The target is a CinA C-terminal domain-containing protein from Gardnerella.

Target sequence: MHSDASVVIEYCAQNRLHVAASESLTGGLLANAFVSVPGASQVFLGSAVTYDIHAKAKILGVDADFLKSHGAVNASVAKLMAIGTARLYSGSGWDYKNKSCEKDLQDSNFPVIGLSTTGVAGPGPDYDGKPAGLAYIGIFLPKSVMLSVFLDSESLNNSFNKKILHIKSIENYSNLDVCESDSGTFISCELQNSGSREEVRNSVVQKLIKLLYLLLCKDCESVA

Starting minibinder sequence: GTVDLSLPDEEAAAQAGRVARDIIRESKTEDERAAKLMVLAKYVRKRRQLFDAVKSAYYAYLQ

The predicted pose of the binder on its target:
Amino acid sequence: MHSDASVVIEYCAQNRLHVAASESLTGGLLANAFVSVPGASQVFLGSAVTYDIHAKAKILGVDADFLKSHGAVNASVAKLMAIGTARLYSGSGWDYKNKSCEKDLQDSNFPVIGLSTTGVAGPGPDYDGKPAGLAYIGIFLPKSVMLSVFLDSESLNNSFNKKILHIKSIENYSNLDVCESDSGTFISCELQNSGSREEVRNSVVQKLIKLLYLLLCKDCESVA
Amino acid sequence: GTVDLSLPDEEAAAQAGRVARDIIRESKTEDERAAKLMVLAKYVRKRRQLFDAVKSAYYAYLQ
């Protein structure tokens, strides 16, 4: 939903965070949801439509042998696409962002949240027999995002782990998988979507943006 | 580390704030900055005034 994207954009702008995407089945719809928000250019860096399986390796650095052996519609590929996207868009100045002022390069490695979509839009199954509507979304959260979430916690019990447990209780996100590493936090979620090809693609976008909103906003469920 | 938890809250918070600002100034990348600030924030998390000093330093940096 576009209102969730607006809140995400505002949060990221306030925290000097950036967002980039790589899209398979959604084919640019995720990028469109962000660019539709006024002010998105402060935050959203772009999207790479890595529709062909080889493009995931060539552009995003997803391991080619893994793609050959397991295909592209799985949790591992979603996570690898997400971090590959964050790496692709990282940087400042001519590395990325702004031609006109190289003197602002003090943040030459500014944080980029990487997003990914991969799945079977339909109407029929893919050539591996995976059913229409099966999709995986990926989110890579750099360490600065984790720091912001930690600092926004008002008590020891309002940790990121508590937020994850809450999100997992939501029907769409019961298959949420979170892996922390030295690089940051890798998140994937298996989604089951129904409807036409266009309904599946739109549903994946909506569910990814909602998940990102839930991960970033400190008061998503707060009634206090 | 450079924050003495045996000190009274006001003095320890001043130390925590200074250490946070030093980490911010000296870190070369956002990943390094975030990692070091996370270690500091976890170290002082049970003392509210110290935790708030670290948080304030980071938010000032973000502006």

All structures and outcomes here are computed predictions that have not been tested by experiment.

## Variant 1: Thr29 and Lys46

Versus the starting binder, the variant with Thr29 to Ser and Lys46 to Glu is predicted to bind better. Both positions lie in binder loops, and before and after the edits they only graze the target, position 29 at Asn109 and position 46 at Leu156. These contacts do not explain the gain, and neither edit can be credited alone. This variant becomes the parent sequence, the one on which further edits are made.

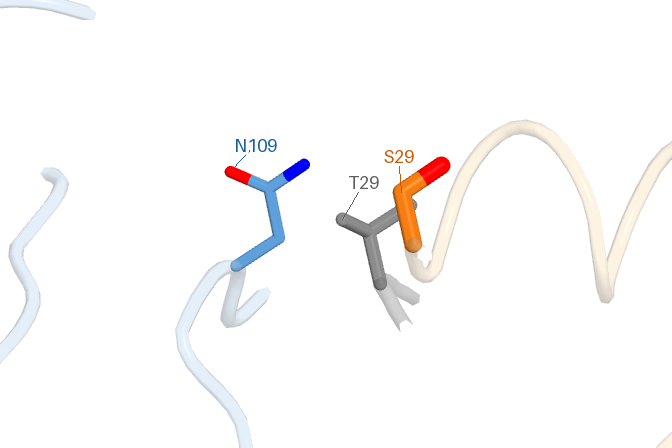
Thr29 to Ser near target Asn109, with the old side chain gray, the new one orange and the target blue. Each close-up shows one of several predicted models, with close polar atoms joined by dashes; the text follows the consensus of the predictions, so the two can differ.

## Variant 2: Glu30 and Phe51

Applied to the parent sequence, Glu30 to Ser with Phe51 to Pro is predicted to be highly detrimental to binding. Binder Glu30, in helix 2, rests against target Pro111 near the like-charged Asp107, while binder Phe51, in helix 3, meets target Phe150 and Leu151. The variant cannot be placed reliably on the target. Proline removes an aromatic ring and tends to break helices, which may outweigh any repulsion that serine relieves. Neither edit is kept.

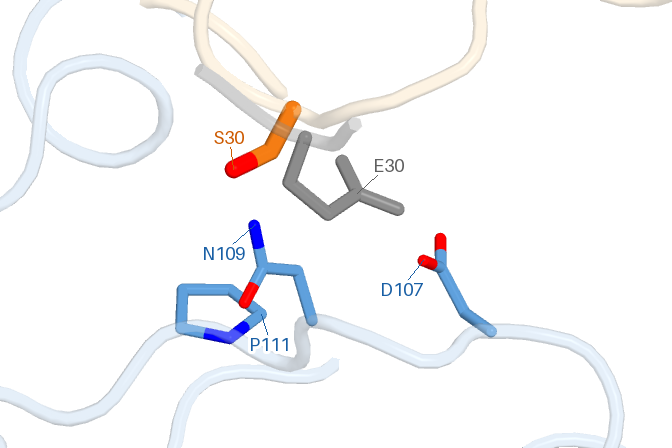
Glu30 to Ser, overlaid on the parent's pose, with target Asp107, Asn109 and Pro111.

## Variant 3: Glu46 and Leu62

With Glu46 to Tyr and Leu62 to His, predicted engagement of the target falls sharply. Binder Glu46 only brushes target Leu156, but Leu62, in binder helix 3, lies against target Asn15 and Arg16 and hydrogen bonds to the latter through its backbone. No dependable bound arrangement emerges for the variant. A polar ring may fit this spot less well than leucine, although the tyrosine could also contribute. The parent sequence stands.

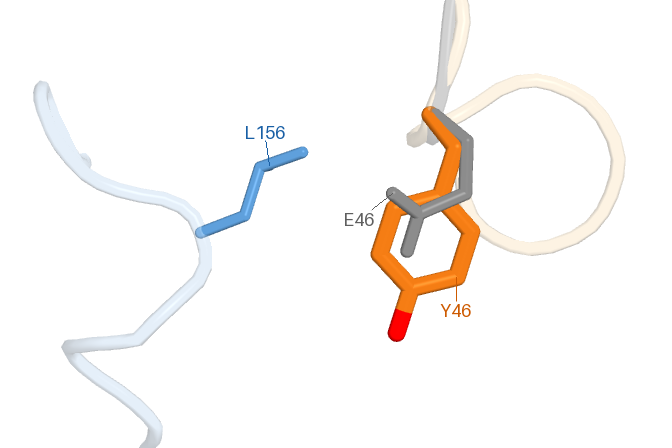
Glu46 to Tyr, overlaid on the parent's pose, with target Leu156.

## Variant 4: Ala35 and Gln63

Compared with the parent sequence, a binder carrying Ala35 to Trp and Gln63 to Glu is expected to bind far worse. Ala35, in binder helix 2, sits just within reach of target Lys143, and the binder's terminal Gln63 has no lasting contact. The variant's placement is uncertain, so crowding by the much larger tryptophan is only a plausible cause. Both edits are dropped.

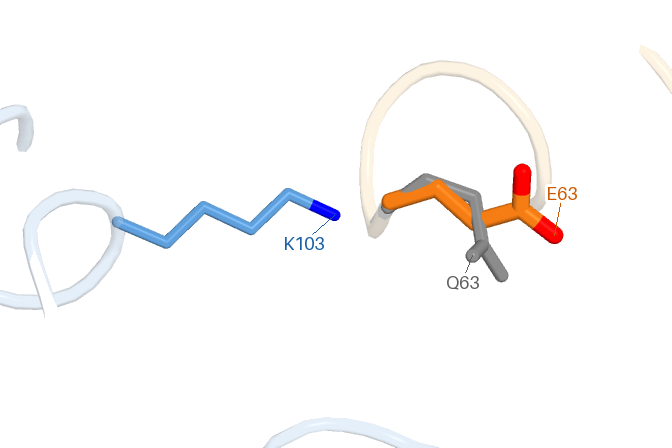
Gln63 to Glu, overlaid on the parent's pose, with target Lys103.

## Variant 5: Asp31 and Tyr58

Together, Asp31 to Leu and Tyr58 to Phe are predicted to harm binding severely. Binder Asp31, in helix 2, skims target Lys143 and Ser183, and binder Tyr58, in helix 3, covers target Leu147 and Leu151. The edits remove a negative charge near a lysine and a hydroxyl from an interface ring. Either loss might matter, but there is no trustworthy model of the new contacts. Neither edit goes forward.

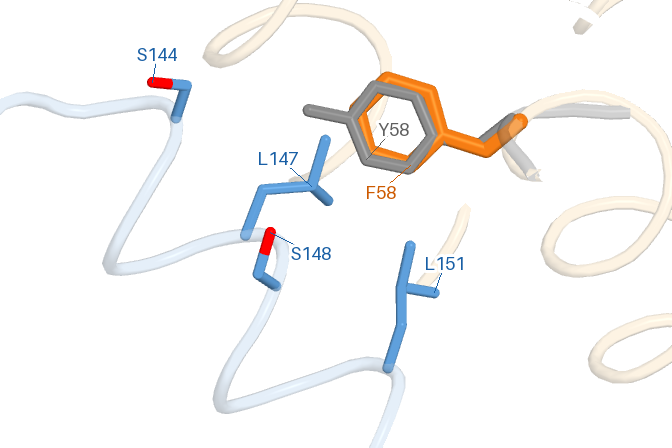
Tyr58 to Phe, overlaid on the parent's pose, with target Ser144, Leu147, Ser148 and Leu151.

## Variant 6: Phe51 and Lys55

After Phe51 to Trp and Lys55 to Tyr, modelled engagement of the target weakens greatly. In binder helix 3, Phe51 contacts target Phe150 and Leu151, while Lys55 leans on that same leucine and hydrogen bonds to its backbone. The variant finds no convincing position, perhaps because bulkier rings on neighboring turns overfill this patch and tyrosine cannot reproduce the lysine's bond. The parent sequence is retained.

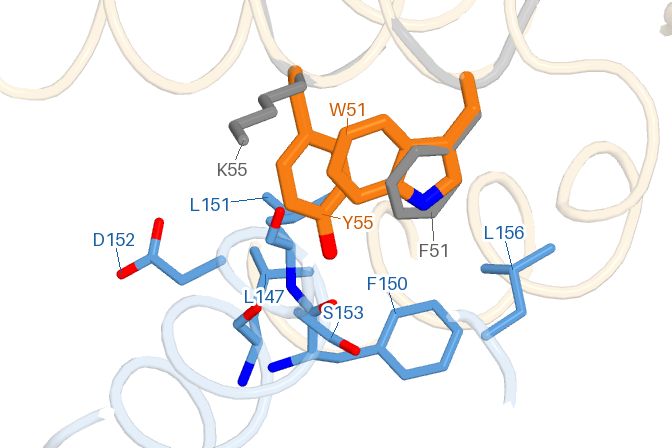
Lys55 to Tyr and Phe51 to Trp, overlaid on the parent's pose, with target Leu147, Phe150, Leu151, Asp152, Ser153 and Leu156.

## Variant 7: Ala34

On its own, Ala34 to Glu is predicted to be very damaging to binding. This alanine in binder helix 2 nestles against target Lys143, Ser144 and Leu147. With glutamate, the complex is no longer well defined. The nearby lysine might seem to invite an acid, but the space probably cannot hold a long, charged side chain. The edit is discarded.

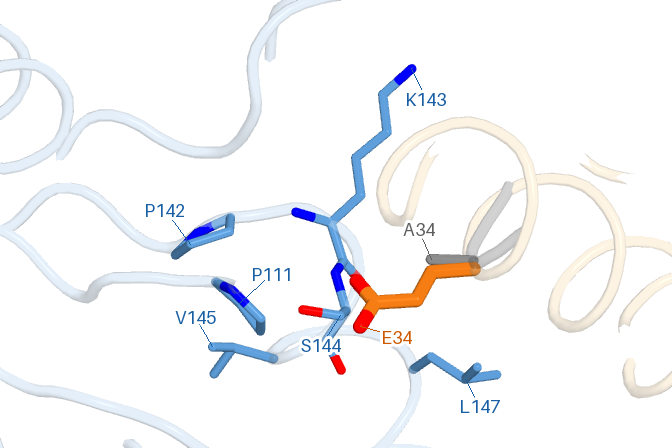
Ala34 to Glu, overlaid on the parent's pose, with target Pro111, Pro142, Lys143, Ser144, Val145 and Leu147.

## Variant 8: Tyr59

Relative to the parent sequence, the Tyr59 to Lys variant is predicted to bind better. The tyrosine, in binder helix 3, hydrogen bonds to target Asp152. Lysine instead forms a salt bridge with Asp152 and adds a hydrogen bond to target Asn15. A flexible, positively charged side chain appears to suit this polar, acidic spot. Lys59 joins the parent sequence.

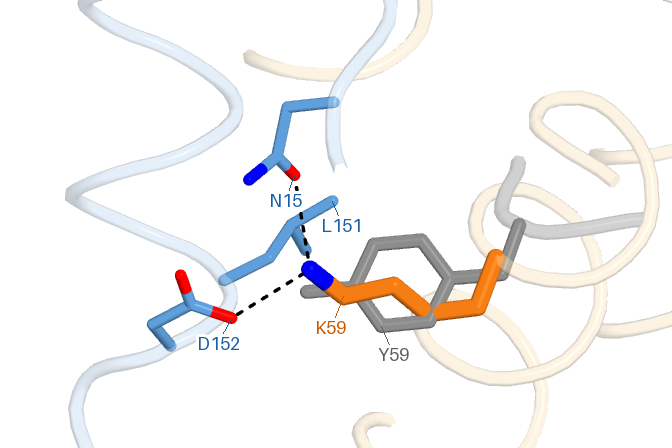
Tyr59 to Lys, with target Asn15, Leu151 and Asp152.

## Variant 9: Ala35 and Tyr61

With Ala35 to Asp and Tyr61 to Phe, computed engagement of the target strengthens. Where binder Ala35 hardly reaches target Lys143, aspartate lies against it and forms a salt bridge. In binder helix 3, Tyr61 contacts target Leu105 and hydrogen bonds through its backbone to target Arg16, whereas Phe61 settles on target Asn109.

Elsewhere, binder Arg48 and Phe51 gain packing against target Leu156, and binder Ala34 loses it with target Leu147. The new charge pair is an appealing explanation, but this variant does not separate the edits. Both enter the parent sequence.

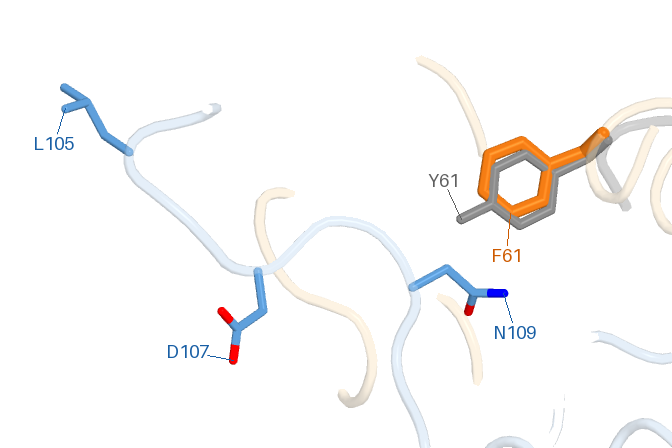
Tyr61 to Phe, with target Leu105, Asp107 and Asn109.

## Variant 10: Asp31 and Glu46

Against the parent sequence, the variant with Asp31 to Trp and Glu46 to Trp is predicted to bind much worse. Binder Asp31 now rests on target Lys143, while the binder's loop residue Glu46 only grazes target Leu156 and Asn157. The new contacts cannot be assigned with confidence. Large hydrophobic rings may be poor substitutes for acids at the rim of the interface, particularly beside a lysine. Both edits are set aside.

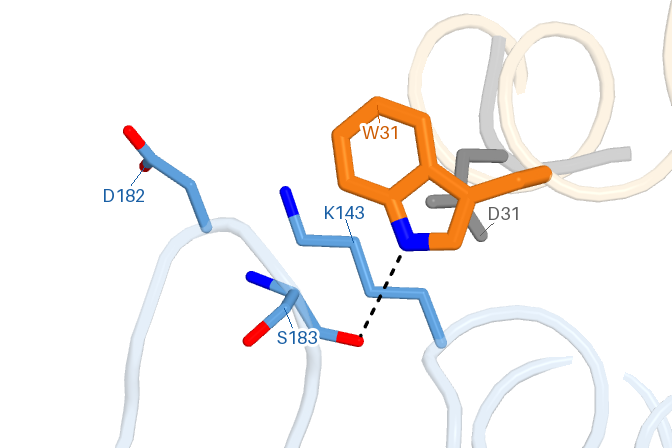
Asp31 to Trp, with target Lys143, Asp182 and Ser183.

## Variant 11: Asp35 and Leu37

In this binder, Asp35 to Tyr with Leu37 to Trp is expected to be strongly detrimental to binding. Both lie in helix 2, where Asp35 pairs with target Lys143 and Leu37 meets target Leu147. The variant has no reliable bound position. Tyrosine gives up the charge needed for the salt bridge, and either ring could push the helix away from the target. The parent sequence stays as it is.

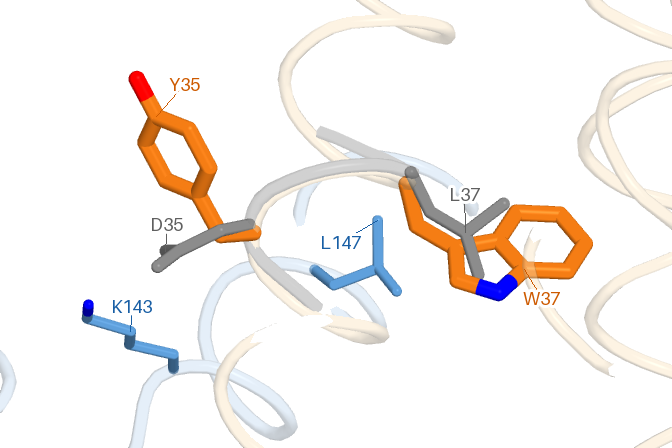
Asp35 to Tyr and Leu37 to Trp, overlaid on the parent's pose, with target Lys143 and Leu147.

## Variant 12: Asp35

Predicted engagement of the target by the Asp35 to Thr variant wanes. Threonine offers target Lys143 a hydrogen bond in place of the aspartate's salt bridge and packing, and binder Arg48 loses its hydrogen bond to the backbone of target Glu154. Because this edit comes alone, it suggests that a negative charge serves position 35 better than a neutral polar group of similar size. Asp35 remains.

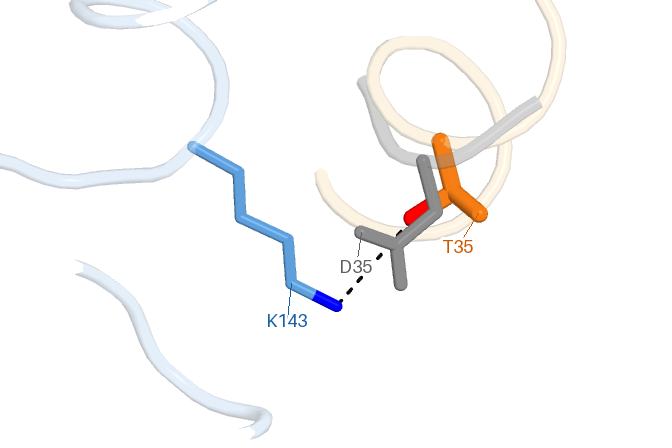
Asp35 to Thr, with target Lys143.

## Variant 13: Arg48 and Leu62

Versus the parent sequence, Arg48 to Val with Leu62 to Lys gives far worse predicted binding. At one end of binder helix 3, Arg48 bonds to the backbone of target Glu154 and lies along target Leu156. At the other, Leu62 meets target Asn15 and Arg16. How the variant sits is unresolved, but valine's side chain cannot hydrogen bond, and lysine may be repelled by Arg16. Neither edit is adopted.

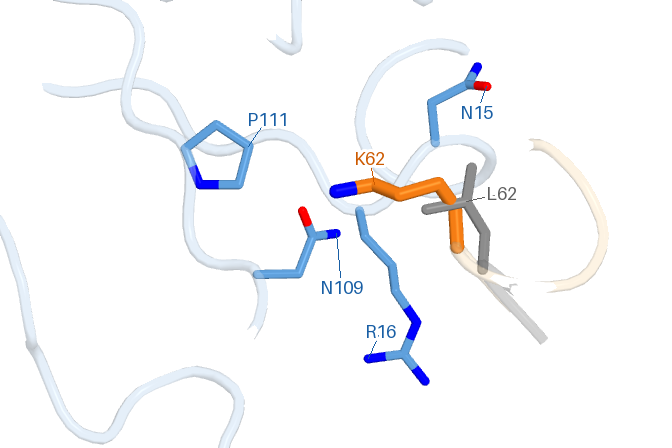
Leu62 to Lys, overlaid on the parent's pose, with target Asn15, Arg16, Asn109 and Pro111.

## Variant 14: Arg33 and Met38

Applied together, Arg33 to Phe and Met38 to Val are predicted to impair binding greatly. In binder helix 2, Arg33 hydrogen bonds to the backbone of target Ser108, and Met38 spans target Met146, Leu147 and Phe150. The variant yields no dependable complex. Phenylalanine cannot supply the arginine's bond, and valine, short and less comfortable in helices, probably leaves the hydrophobic patch underfilled. The parent sequence is unchanged.

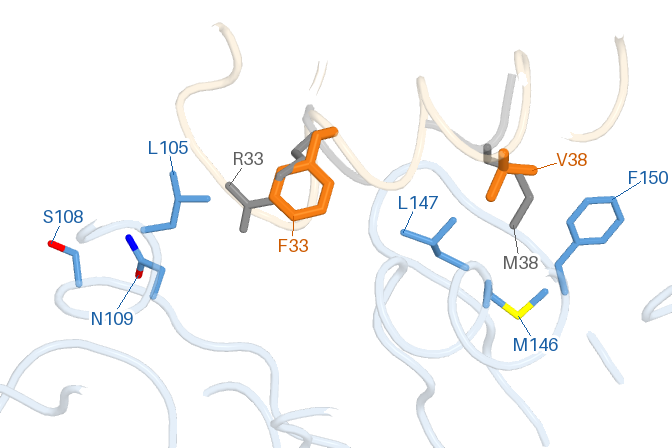
Met38 to Val and Arg33 to Phe, with target Leu105, Ser108, Asn109, Met146, Leu147 and Phe150.

## Variant 15: Ala34

With Ala34 to Thr, modelled engagement of the target declines. Binder Ala34 now sits against target Lys143, and threonine extends this contact to target Ser144 and Leu147. Meanwhile, binder Asp35 loses its packing against Lys143. Extra bulk at position 34 seems to disturb its neighbor, consistent with the larger setback from glutamate, so added contact need not mean a better fit. Alanine is kept.

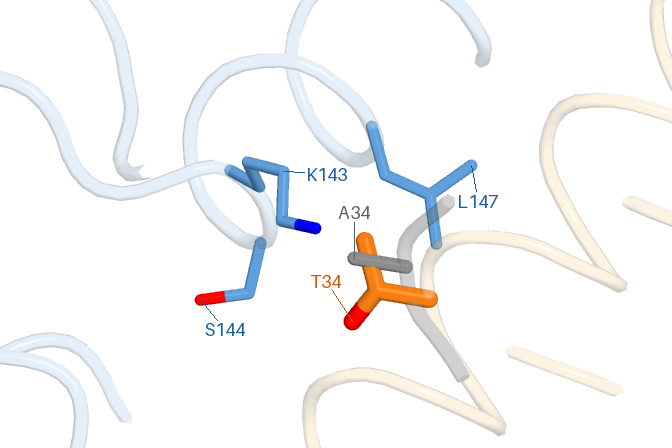
Ala34 to Thr, with target Lys143, Ser144 and Leu147.

## The resulting design

The best design overall is variant 9, which is predicted to bind far better than the starting binder. It carries Thr29 to Ser, Ala35 to Asp, Lys46 to Glu, Tyr59 to Lys and Tyr61 to Phe, and its interface is modelled with confidence.

Final sequence: GTVDLSLPDEEAAAQAGRVARDIIRESKSEDERADKLMVLAKYVRERRQLFDAVKSAYKAFLQ

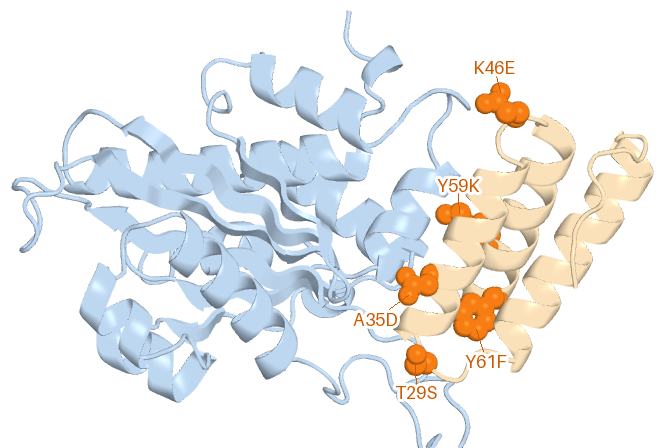
The whole final complex, with the target pale blue, the binder pale orange and side chains that differ from the start as orange spheres.

## What the target wants

The predictions favor a binder that covers the target's hydrophobic helix face at Met146, Leu147, Phe150 and Leu151. Binder Leu37, Met38 and Ala41 supply nonpolar side chains, Phe51 and Tyr58 supply aromatic rings, and Lys42 and Arg45 also lie against target Phe150.

Around this patch they favor complementary charges: an acid at binder position 35 for target Lys143, and lysines at 55 and 59 for target Asp152. They also favor keeping a small alanine at binder position 34, leucine at 62 beside target Asn15 and Arg16, and the arginines at 33 and 48 that bond to the target's backbone.

The clearest things to avoid, each tested alone, are a larger side chain at binder position 34 and loss of the charge at 35. Paired edits also argue, less specifically, against proline in helix 3, a shorter side chain at 38, histidine or lysine at 62, leucine at 31 with phenylalanine at 58, and new or larger aromatic rings at 31, 35, 37, 46, 51 and 55.